# Antibody Fv mutants against a HicB family protein

The target was a HicB family protein from Desulfovibrionaceae.

Target sequence: MDNATCYAVYKGYCLVCSAEEDGTLHGRIDGIRDIVTFHAATPEALQIAFEEAVEDYLAVCQESCLPPDVPA

Starting Fv, numbered sequentially along each chain: VH: QVQLVQSGAEVKKPGASVKVSCKASGYTFTDYTMHWVRQAPGQGLEWIGYIRPEKGIAYYNQKFKNRVTMTRDTSTSTAYMELSRLRSEDTAVYYCARGSREDDYVPGPMDIWGQGTTLTVSS VL: DIQMTQSPSSLSASVGDRVTITCKASQSLLANGKNYLNWYQQKPGKAPKLLIYAASSLQSGVPSRFSGSGSGTDFTLTISPVQAEDFATYYCQQSYTPRRTFGAGTKLELK

Modelled complex:
């Protein structure tokens, strides 16, 4: 089941996240074919991790000469 | 000197989960990507995903969507792969393998491999 | 996903022979002057071992009788001369995209 809630936007990409019982926050970049995840202990750290993951994804696409998926 | 040592063999029932570990030594763990690859009996190699250990960013094969989680513990230089909702088709040897340097965005070859962890899923 | 087609699926050879294994990608693996194609050797019960990276670069410690060639979509692994320890299965693998794929493998058997 898709998690439709967008918790943040960076460069047009949407953060989708959930919390574990131990408080760890898990995030992924929504709306792309690749499955890219990251994690953090706090919402503030999760935002940083999200932006870093988007930058990583874009850099991977550029190095491979592949167009990144268009943000929803 | 450079070595990846994996956790031991696992026997599981369908529907269960497994978490395999891969301890790195002889190099700076956070400088290189870590891949997971599996091989079913008599079959070829199948890529599962990789993680960038410094920041914990992970990329996965879509085949395993929502069933695989890759994590790491940088204080122990250990990578982990958890596979959930196990099926008999998940019976395979699971390898960790060191990939390209962290600062390379296109993942390179897998130059150092762990010894493999045998998973058997049977009822 | 990028499909990797290896041929042949198996072949028999004698020590001293020259053997050639091919690998074809469903799209070009060439970017930034590099071909993102790797070759691995695997013996029964053992983990794979990297032989060739970037299509033609020999991994440290691998004998020079192994060589890789090709560009774009068509790649070749050549073993010349074949030695007794070379009877194994060989896999090509693309690292052009994060979603890596391997060829199905080529088993080299003693004739």
């Amino acid at each position: 089941m898709d998690n439709a809630t967008c918790y943040a936007v960076y460069k047009g990409y949407c953060l989708v996240c959930s919390a574990e019982e131990d408080g760890t926050l898990h995030g992924r970049i929504d709306g792309i074919r690749d499955i890219v995840t990251f994690h953090a202990a706090t919402p503030e750290a999760l935002q940083i991790a999200f932006e870093e993951a988007v930058e990583d994804y874009l850099a991977v696409c550029q190095e491979s000469c592949l167009p990144p998926d268009v943000p929803a | 000197q450079v070595q990846l040592v994996q956790s031991g063999a696992e026997v599981k029932k369908p529907g269960a989960s497994v978490k395999v570990s891969c301890k790195a030594s002889g190099y700076t763990f956070t400088d290189y990507t870590m891949h997971w690859v599996r091989q079913a009996p008599g079959q070829g190699l199948e890529w599962i995903g990789y993680i960038r250990p410094e920041k914990g960013i992970a990329y996965y094969n879509q085949k395993f969507k929502n069933r695989v989680t890759m994590t790491r513990d940088t204080s122990t230089s250990t990578a982990y792969m958890e596979l959930s909702r196990l099926r008999s088709e998940d019976t395979a040897v699971y390898y960790c393998a060191r990939g390209s340097r962290e600062d390379d965005y296109v993942p390179g070859p897998m130059d150092i491999w762990g010894q493999g962890t045998t998973l058997t899923v049977s009822s | 996903d990028i499909q990797m087609t290896q041929s042949p699926s198996s072949l028999s050879a004698s020590v001293g022979d020259r053997v050639t294994i091919t690998c074809k990608a469903s799209q070009s693996l060439l970017a930034n002057g590099k071909n993102y194609l790797n070759w691995y050797q695997q013996k029964p019960g053992k983990a794979p071992k990297l032989l060739i990276y970037a299509a033609s670069s020999l991994q440290s410690g691998v004998p020079s009788r192994f060589s890789g060639s090709g560009s774009g979509t068509d790649f070749t692994l050549t073993i010349s001369p074949v030695q007794a320890e070379d009877f194994a299965t060989y896999y090509c693998q693309q690292s052009y995209t994060p979603r890596r794929t391997f060829g199905a493998g080529t088993k080299l058997e003693l004739k």

Every structure and outcome here was predicted by computer, and none was measured.

## Heavy CDR-H2 and the surrounding loops

With heavy Tyr59His + light Ala31Gly, the modelled complex seemed more loosely bound than the starting design. Histidine kept the hydrogen bond to target Asp56, but lost tyrosine's packing against target Val36 and Asp56 and its bond to the target Tyr57 backbone. Glycine, lacking a methyl group, let go of target Cys65. Either loss could have been responsible.

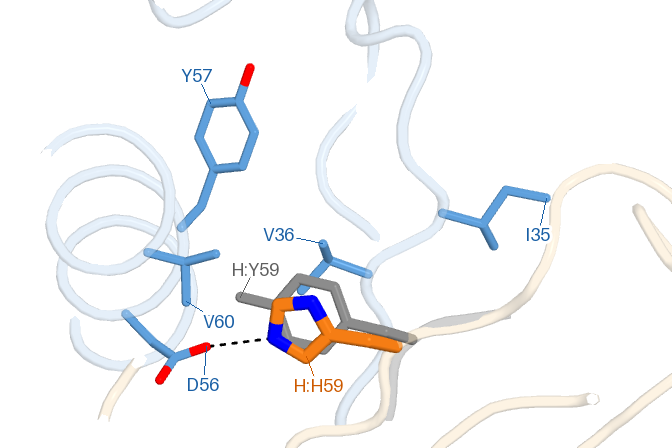
Heavy Tyr59His near target Val36, Asp56 and Tyr57, with the old side chain gray, the new one orange and target residues blue. Throughout, dashed lines are the polar contacts of just the one model drawn; the text counts only contacts that most of the models share.

Heavy Lys55Asn + light Pro98Gln, against the target: a large predicted regression from the best design so far. The lysine had formed a salt bridge with target Glu52, and the proline had rested on target Val60. The mutant could not be placed reliably, so its contacts were unknown and the blame could not be divided.

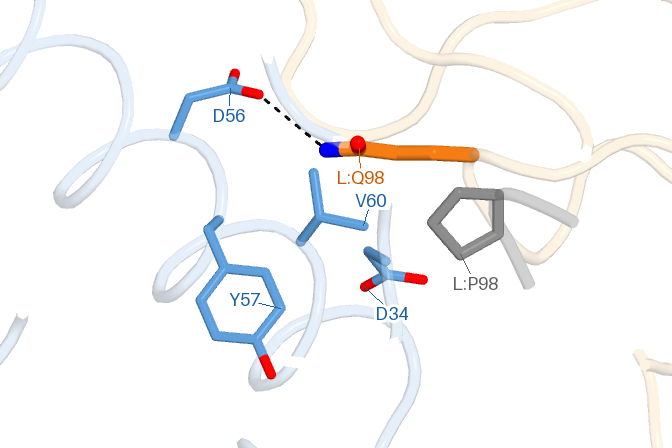
Light Pro98Gln with target Asp34, Asp56, Tyr57 and Val60.

In the heavy Lys55Arg + heavy Tyr105Phe mutant, predicted binding was about as strong as in the starting design. Arginine preserved the positive charge and the salt bridge to target Glu52. Phenylalanine still covered target Ala59 and Val60 but no longer Asp56 or Glu63, and light Arg99 lost its salt bridge to target Asp34. Neither mutation was kept.

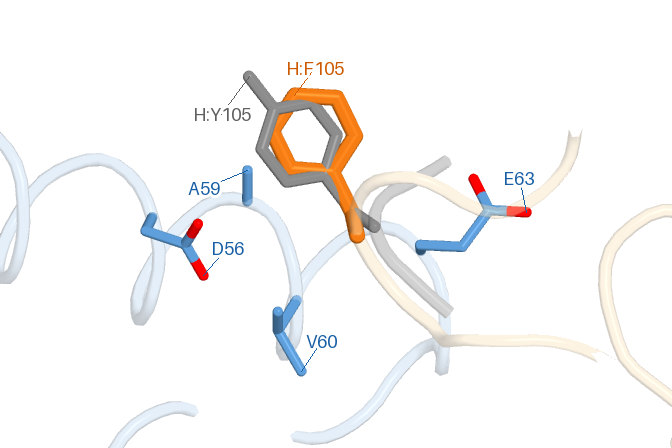
Heavy Tyr105Phe beside target Asp56, Ala59, Val60 and Glu63.

With heavy Lys55Tyr, the complex was predicted to be more loosely bound. The ring lay against target Ile48, Ala49 and Glu52, but the salt bridge to that glutamate was gone, and heavy Ile57 came away from target Asp56. Broader packing apparently did not make up for a positive charge beside this acidic helix.

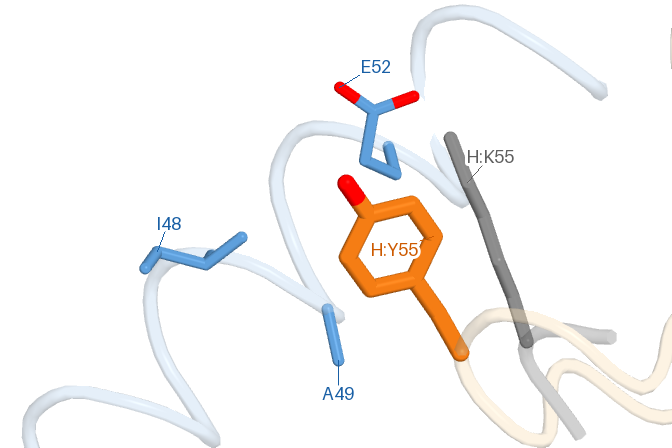
Heavy Lys55Tyr with target Ile48, Ala49 and Glu52.

Heavy Ala58Thr + heavy Tyr105Phe, against the target: essentially no computed change from the best design so far. Threonine retained the backbone pairing with target Thr37 and added a hydrogen bond to it, while heavy Tyr60 lost its own bond to that residue. Phenylalanine only grazed target Glu63, where tyrosine had lain along the helix. Gains and losses may have offset each other, and the pair was set aside.

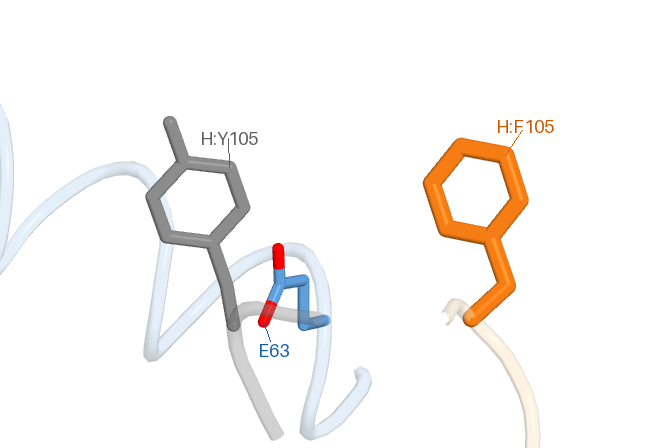
Heavy Tyr105Phe near target Glu63, with the old binder laid onto the new pose.

## Light CDR-L3 and the heavy-chain loops

In the light Tyr96Phe mutant, expected binding was about as strong as before. The residue's backbone still bonded to target Ser64, but its hydrogen bond to that serine's backbone disappeared, and its packing shifted from target Leu66 to Ser64. The hydroxyl therefore looked dispensable, though the mutation was not retained.

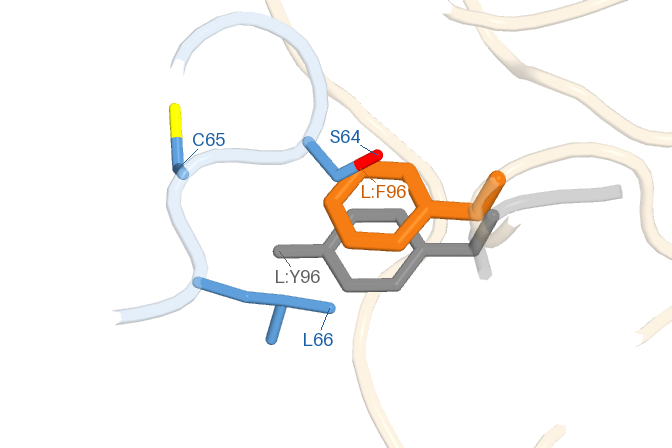
Light Tyr96Phe beside target Ser64, Cys65 and Leu66.

With heavy Ile57Leu, the modelled complex seemed more loosely bound, leaving the starting design in place. Leucine maintained the packing against target Ala53 and Asp56 and also reached target Val36 and Phe38. These contacts did not explain the decline. Possibly the beta-branched isoleucine better supported the extended backbone next to the target strand.

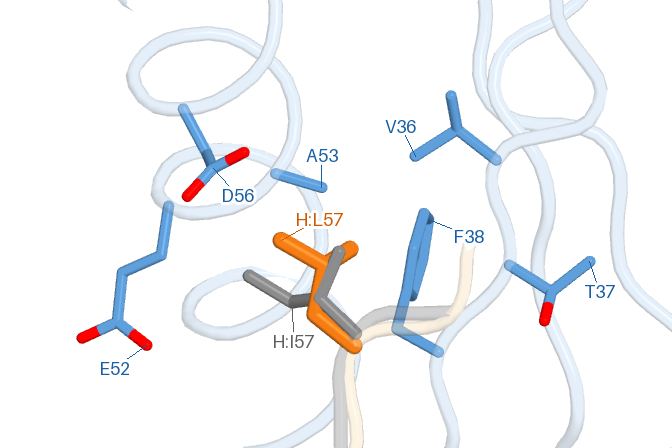
Heavy Ile57Leu among target Val36, Phe38, Ala53 and Asp56.

Heavy Val106Ser + light Tyr96Leu, against the target: a large predicted improvement, and both mutations were carried forward. Valine had pressed against target Glu63 and Ser64, whereas serine only brushed the glutamate. Leucine kept its backbone bond to target Ser64 and packed there instead of on Leu66, giving up tyrosine's other hydrogen bond. Light Ala31 also gained contact with target Ser64, while light Thr97 left target Leu66 and heavy Tyr60 lost its bond to target Thr37. Smaller side chains may have let the helix end settle more comfortably, but neither mutation was tested alone.

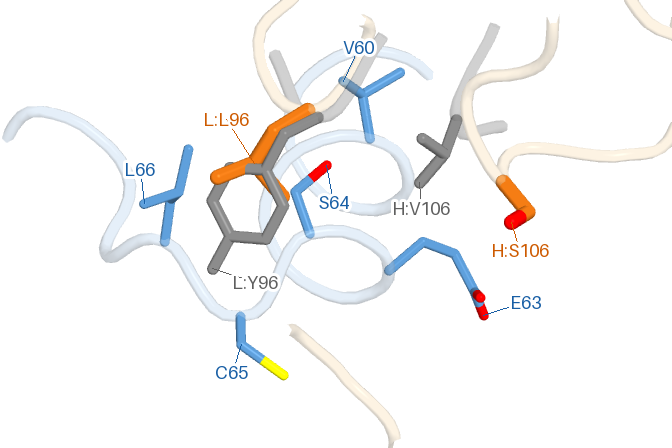
Light Tyr96Leu and heavy Val106Ser around target Val60, Glu63, Ser64 and Leu66.

## The target strand around Thr37

In the heavy Ala58Ile mutant, predicted binding was stronger than in the best design so far, and the mutation was kept. Like alanine, isoleucine met target Thr37 backbone to backbone. Light Leu96 picked up target Leu66, but heavy Lys55 lost its salt bridge to target Glu52, heavy Gln62 its bond to the target Arg33 backbone, and heavy Lys65 its packing on target Ile35. The contacts gave no clear reason for the gain, although isoleucine's preference for strands might have steadied the pairing.

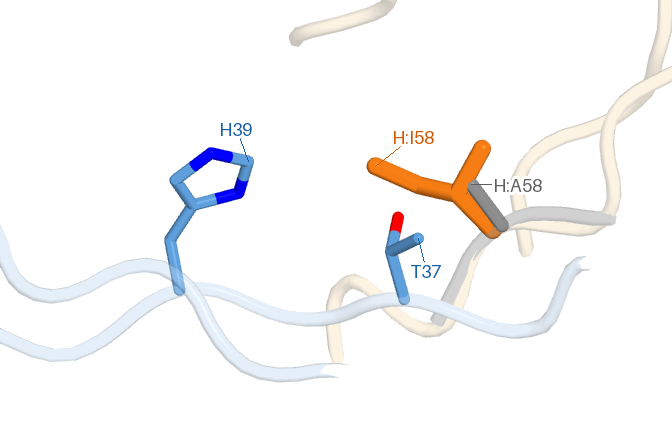
Heavy Ala58Ile next to target Thr37 and His39.

## The helix end around target Glu63

With light Tyr36Arg + light Arg100Leu, the modelled complex seemed more tightly bound, and this became the best design so far. Tyrosine had hardly reached target Glu63, while the new arginine formed a salt bridge with it. Light position 100 made no lasting target contact in either form. Elsewhere, light Arg99 packed against target Asp34 but neared the like-charged Arg33, heavy Asp104 neared target Glu63, and light Leu96 lost its backbone bond to target Ser64. The new charge pair was a plausible cause, though an indirect effect of light Leu100 remained possible.

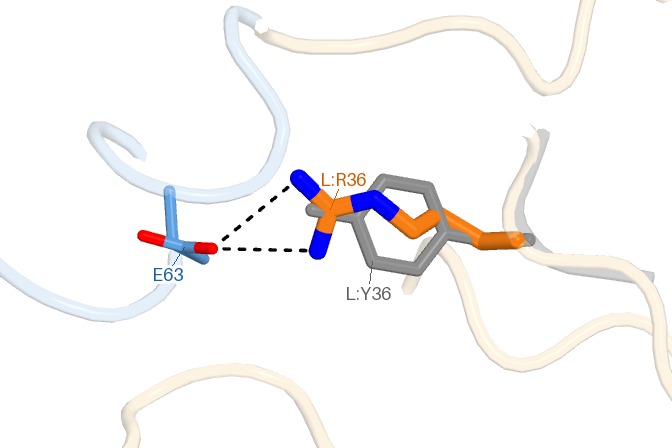
Light Tyr36Arg with target Glu63.

Heavy Pro109Ala, against the target: no appreciable predicted change, so proline stayed. Neither residue touched the target consistently, and CDR-H3 apparently did not depend on proline's rigidity here.

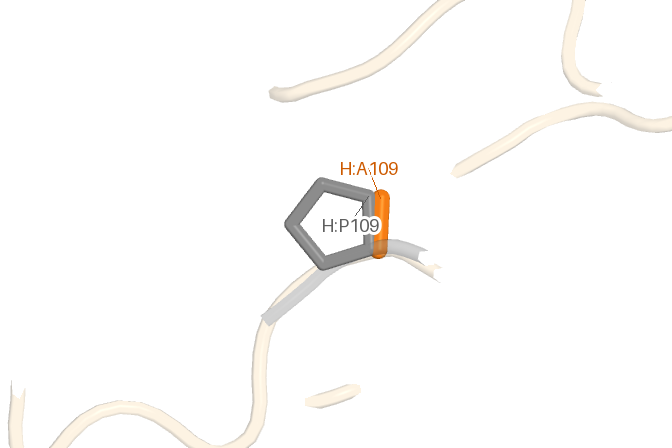
Heavy Pro109Ala, with no target residue near enough to draw.

In the light Asn32Trp mutant, computed binding was about as strong as in the best design so far. Asparagine had only skimmed target Gln62, Glu63 and Cys65. Tryptophan bonded to the backbone of target Gln62 and Glu63 and lay against Glu63 and Cys65. The contacts did not reveal why this brought no benefit, and asparagine was retained.

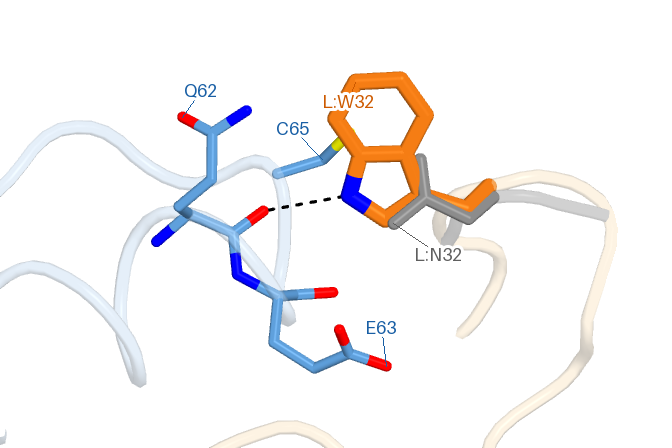
Light Asn32Trp beside target Gln62, Glu63 and Cys65.

## The acidic sites at target Asp34, Glu52 and Glu63

With light Arg36Asn + light Pro98Arg, the complex was predicted to be more loosely bound, and the pair was dropped. Short, neutral asparagine gave up the salt bridge to target Glu63. The new arginine stayed on target Val60 and paired with target Asp34, while light Arg99 stopped packing on that aspartate and light Leu96 left target Leu66. Heavy Tyr59 gained packing on target Asp56. The result was consistent with a useful role for light Arg36, but replacing proline could also have unsettled CDR-L3.

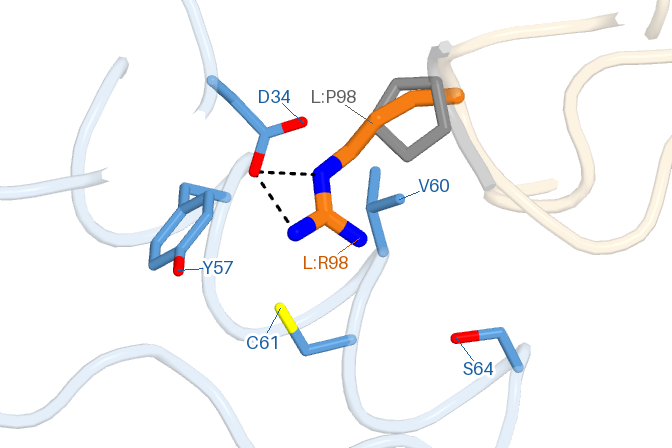
Light Pro98Arg among target Asp34, Tyr57, Val60 and Ser64.

Heavy Lys55Ile + light Arg99Lys, against the target: a predicted regression, and neither was kept. Isoleucine scarcely met target Glu52, where lysine had packed, and heavy Ile57 lost contact with target Asp56. Light Lys99, although still positive, reproduced neither arginine's salt bridge nor its packing with target Asp34. The lost heavy-chain charge, lysine's shorter reach in the light chain, or both could have mattered.

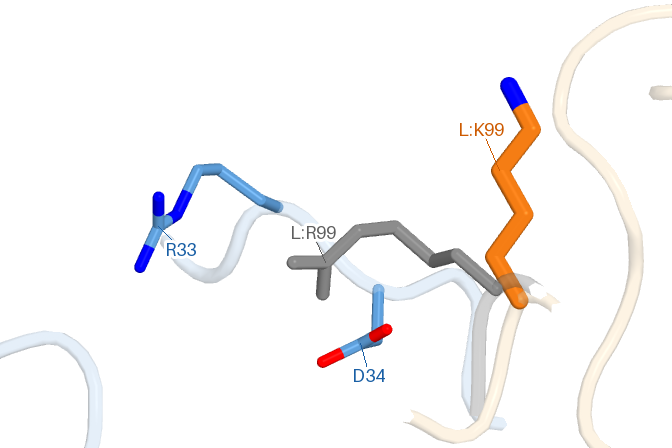
Light Arg99Lys near target Arg33 and Asp34.

In the heavy Lys55Asp + heavy Tyr105Phe mutant, predicted binding was far weaker than in the best design so far, which stayed unchanged. Aspartate made only glancing contact with target Glu52. Phenylalanine held target Asp56, Ala59 and Glu63 but lost Val60. Target Glu63 also lost its salt bridge to light Arg36, gaining a bond to the heavy Ser106 backbone and contact with the like-charged heavy Asp103. Since heavy Tyr105Phe had been tolerated in earlier pairs, repulsion between the new aspartate and the acidic helix was the likelier cause, though it was not isolated.

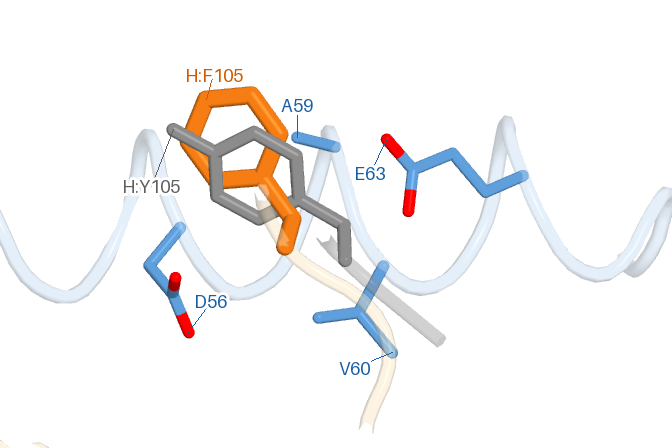
Heavy Tyr105Phe with target Asp56, Ala59, Val60 and Glu63.

## Light CDR-L1

With light Asn32Ser, the modelled complex seemed about as tightly bound, and the mutation was not adopted. Serine brushed target Glu63 and Cys65 much as asparagine had, without reaching Gln62. Together with the tryptophan result, this suggested a tolerant position at the rim.

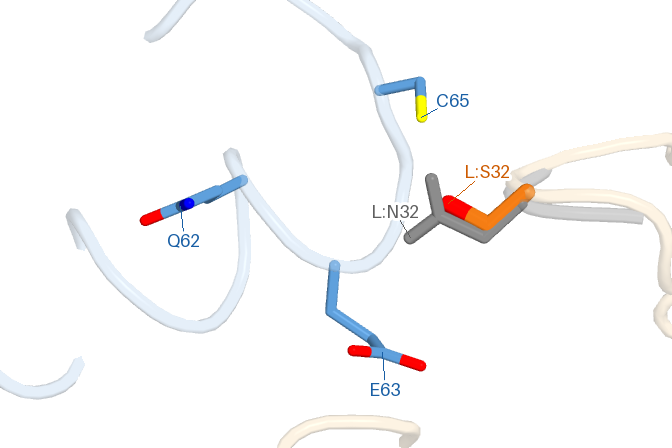
Light Asn32Ser near target Gln62, Glu63 and Cys65.

## The whole interface

The best design overall carried heavy Ala58Ile + heavy Val106Ser + light Tyr36Arg + light Tyr96Leu + light Arg100Leu. It was predicted to bind far better than the starting design, with a confidently modelled interface.

Its sequence: VH: QVQLVQSGAEVKKPGASVKVSCKASGYTFTDYTMHWVRQAPGQGLEWIGYIRPEKGIIYYNQKFKNRVTMTRDTSTSTAYMELSRLRSEDTAVYYCARGSREDDYSPGPMDIWGQGTTLTVSS VL: DIQMTQSPSSLSASVGDRVTITCKASQSLLANGKNRLNWYQQKPGKAPKLLIYAASSLQSGVPSRFSGSGSGTDFTLTISPVQAEDFATYYCQQSLTPRLTFGAGTKLELK

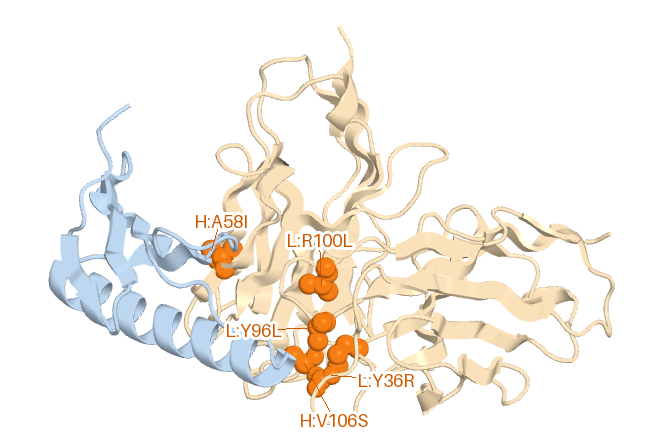
The whole final complex, with the target pale blue, the binder pale orange and side chains that differ from the start as orange spheres.

The predictions favored a binder that paired with the target strand while covering the neighboring acidic helix. Heavy Ile58 and Tyr60 supplied backbone bonds to target Thr37 and Ile35, and isoleucine was preferred at both heavy 57 and 58. Heavy Tyr59 linked strand and helix, while an aromatic ring at heavy 105 and light Pro98 covered the surface around target Val60. At the helix end, the smaller heavy Ser106 and light Leu96 were favored as a pair.

The favored designs also set long, positive side chains opposite the target's acids: heavy Arg52 at Asp56, lysine or arginine at heavy 55 beside Glu52, light Arg36 at Glu63, and light Arg99 at Asp34.

The predictions argued against leucine at heavy 57 and neutral or acidic residues at heavy 55. Less certainly, because they came in pairs, they disfavored the replacements tried for heavy Tyr59 and light Ala31, Arg36, Pro98 and Arg99. Light 32 and heavy 109 tolerated change, and extra contacts alone were a poor guide to predicted binding.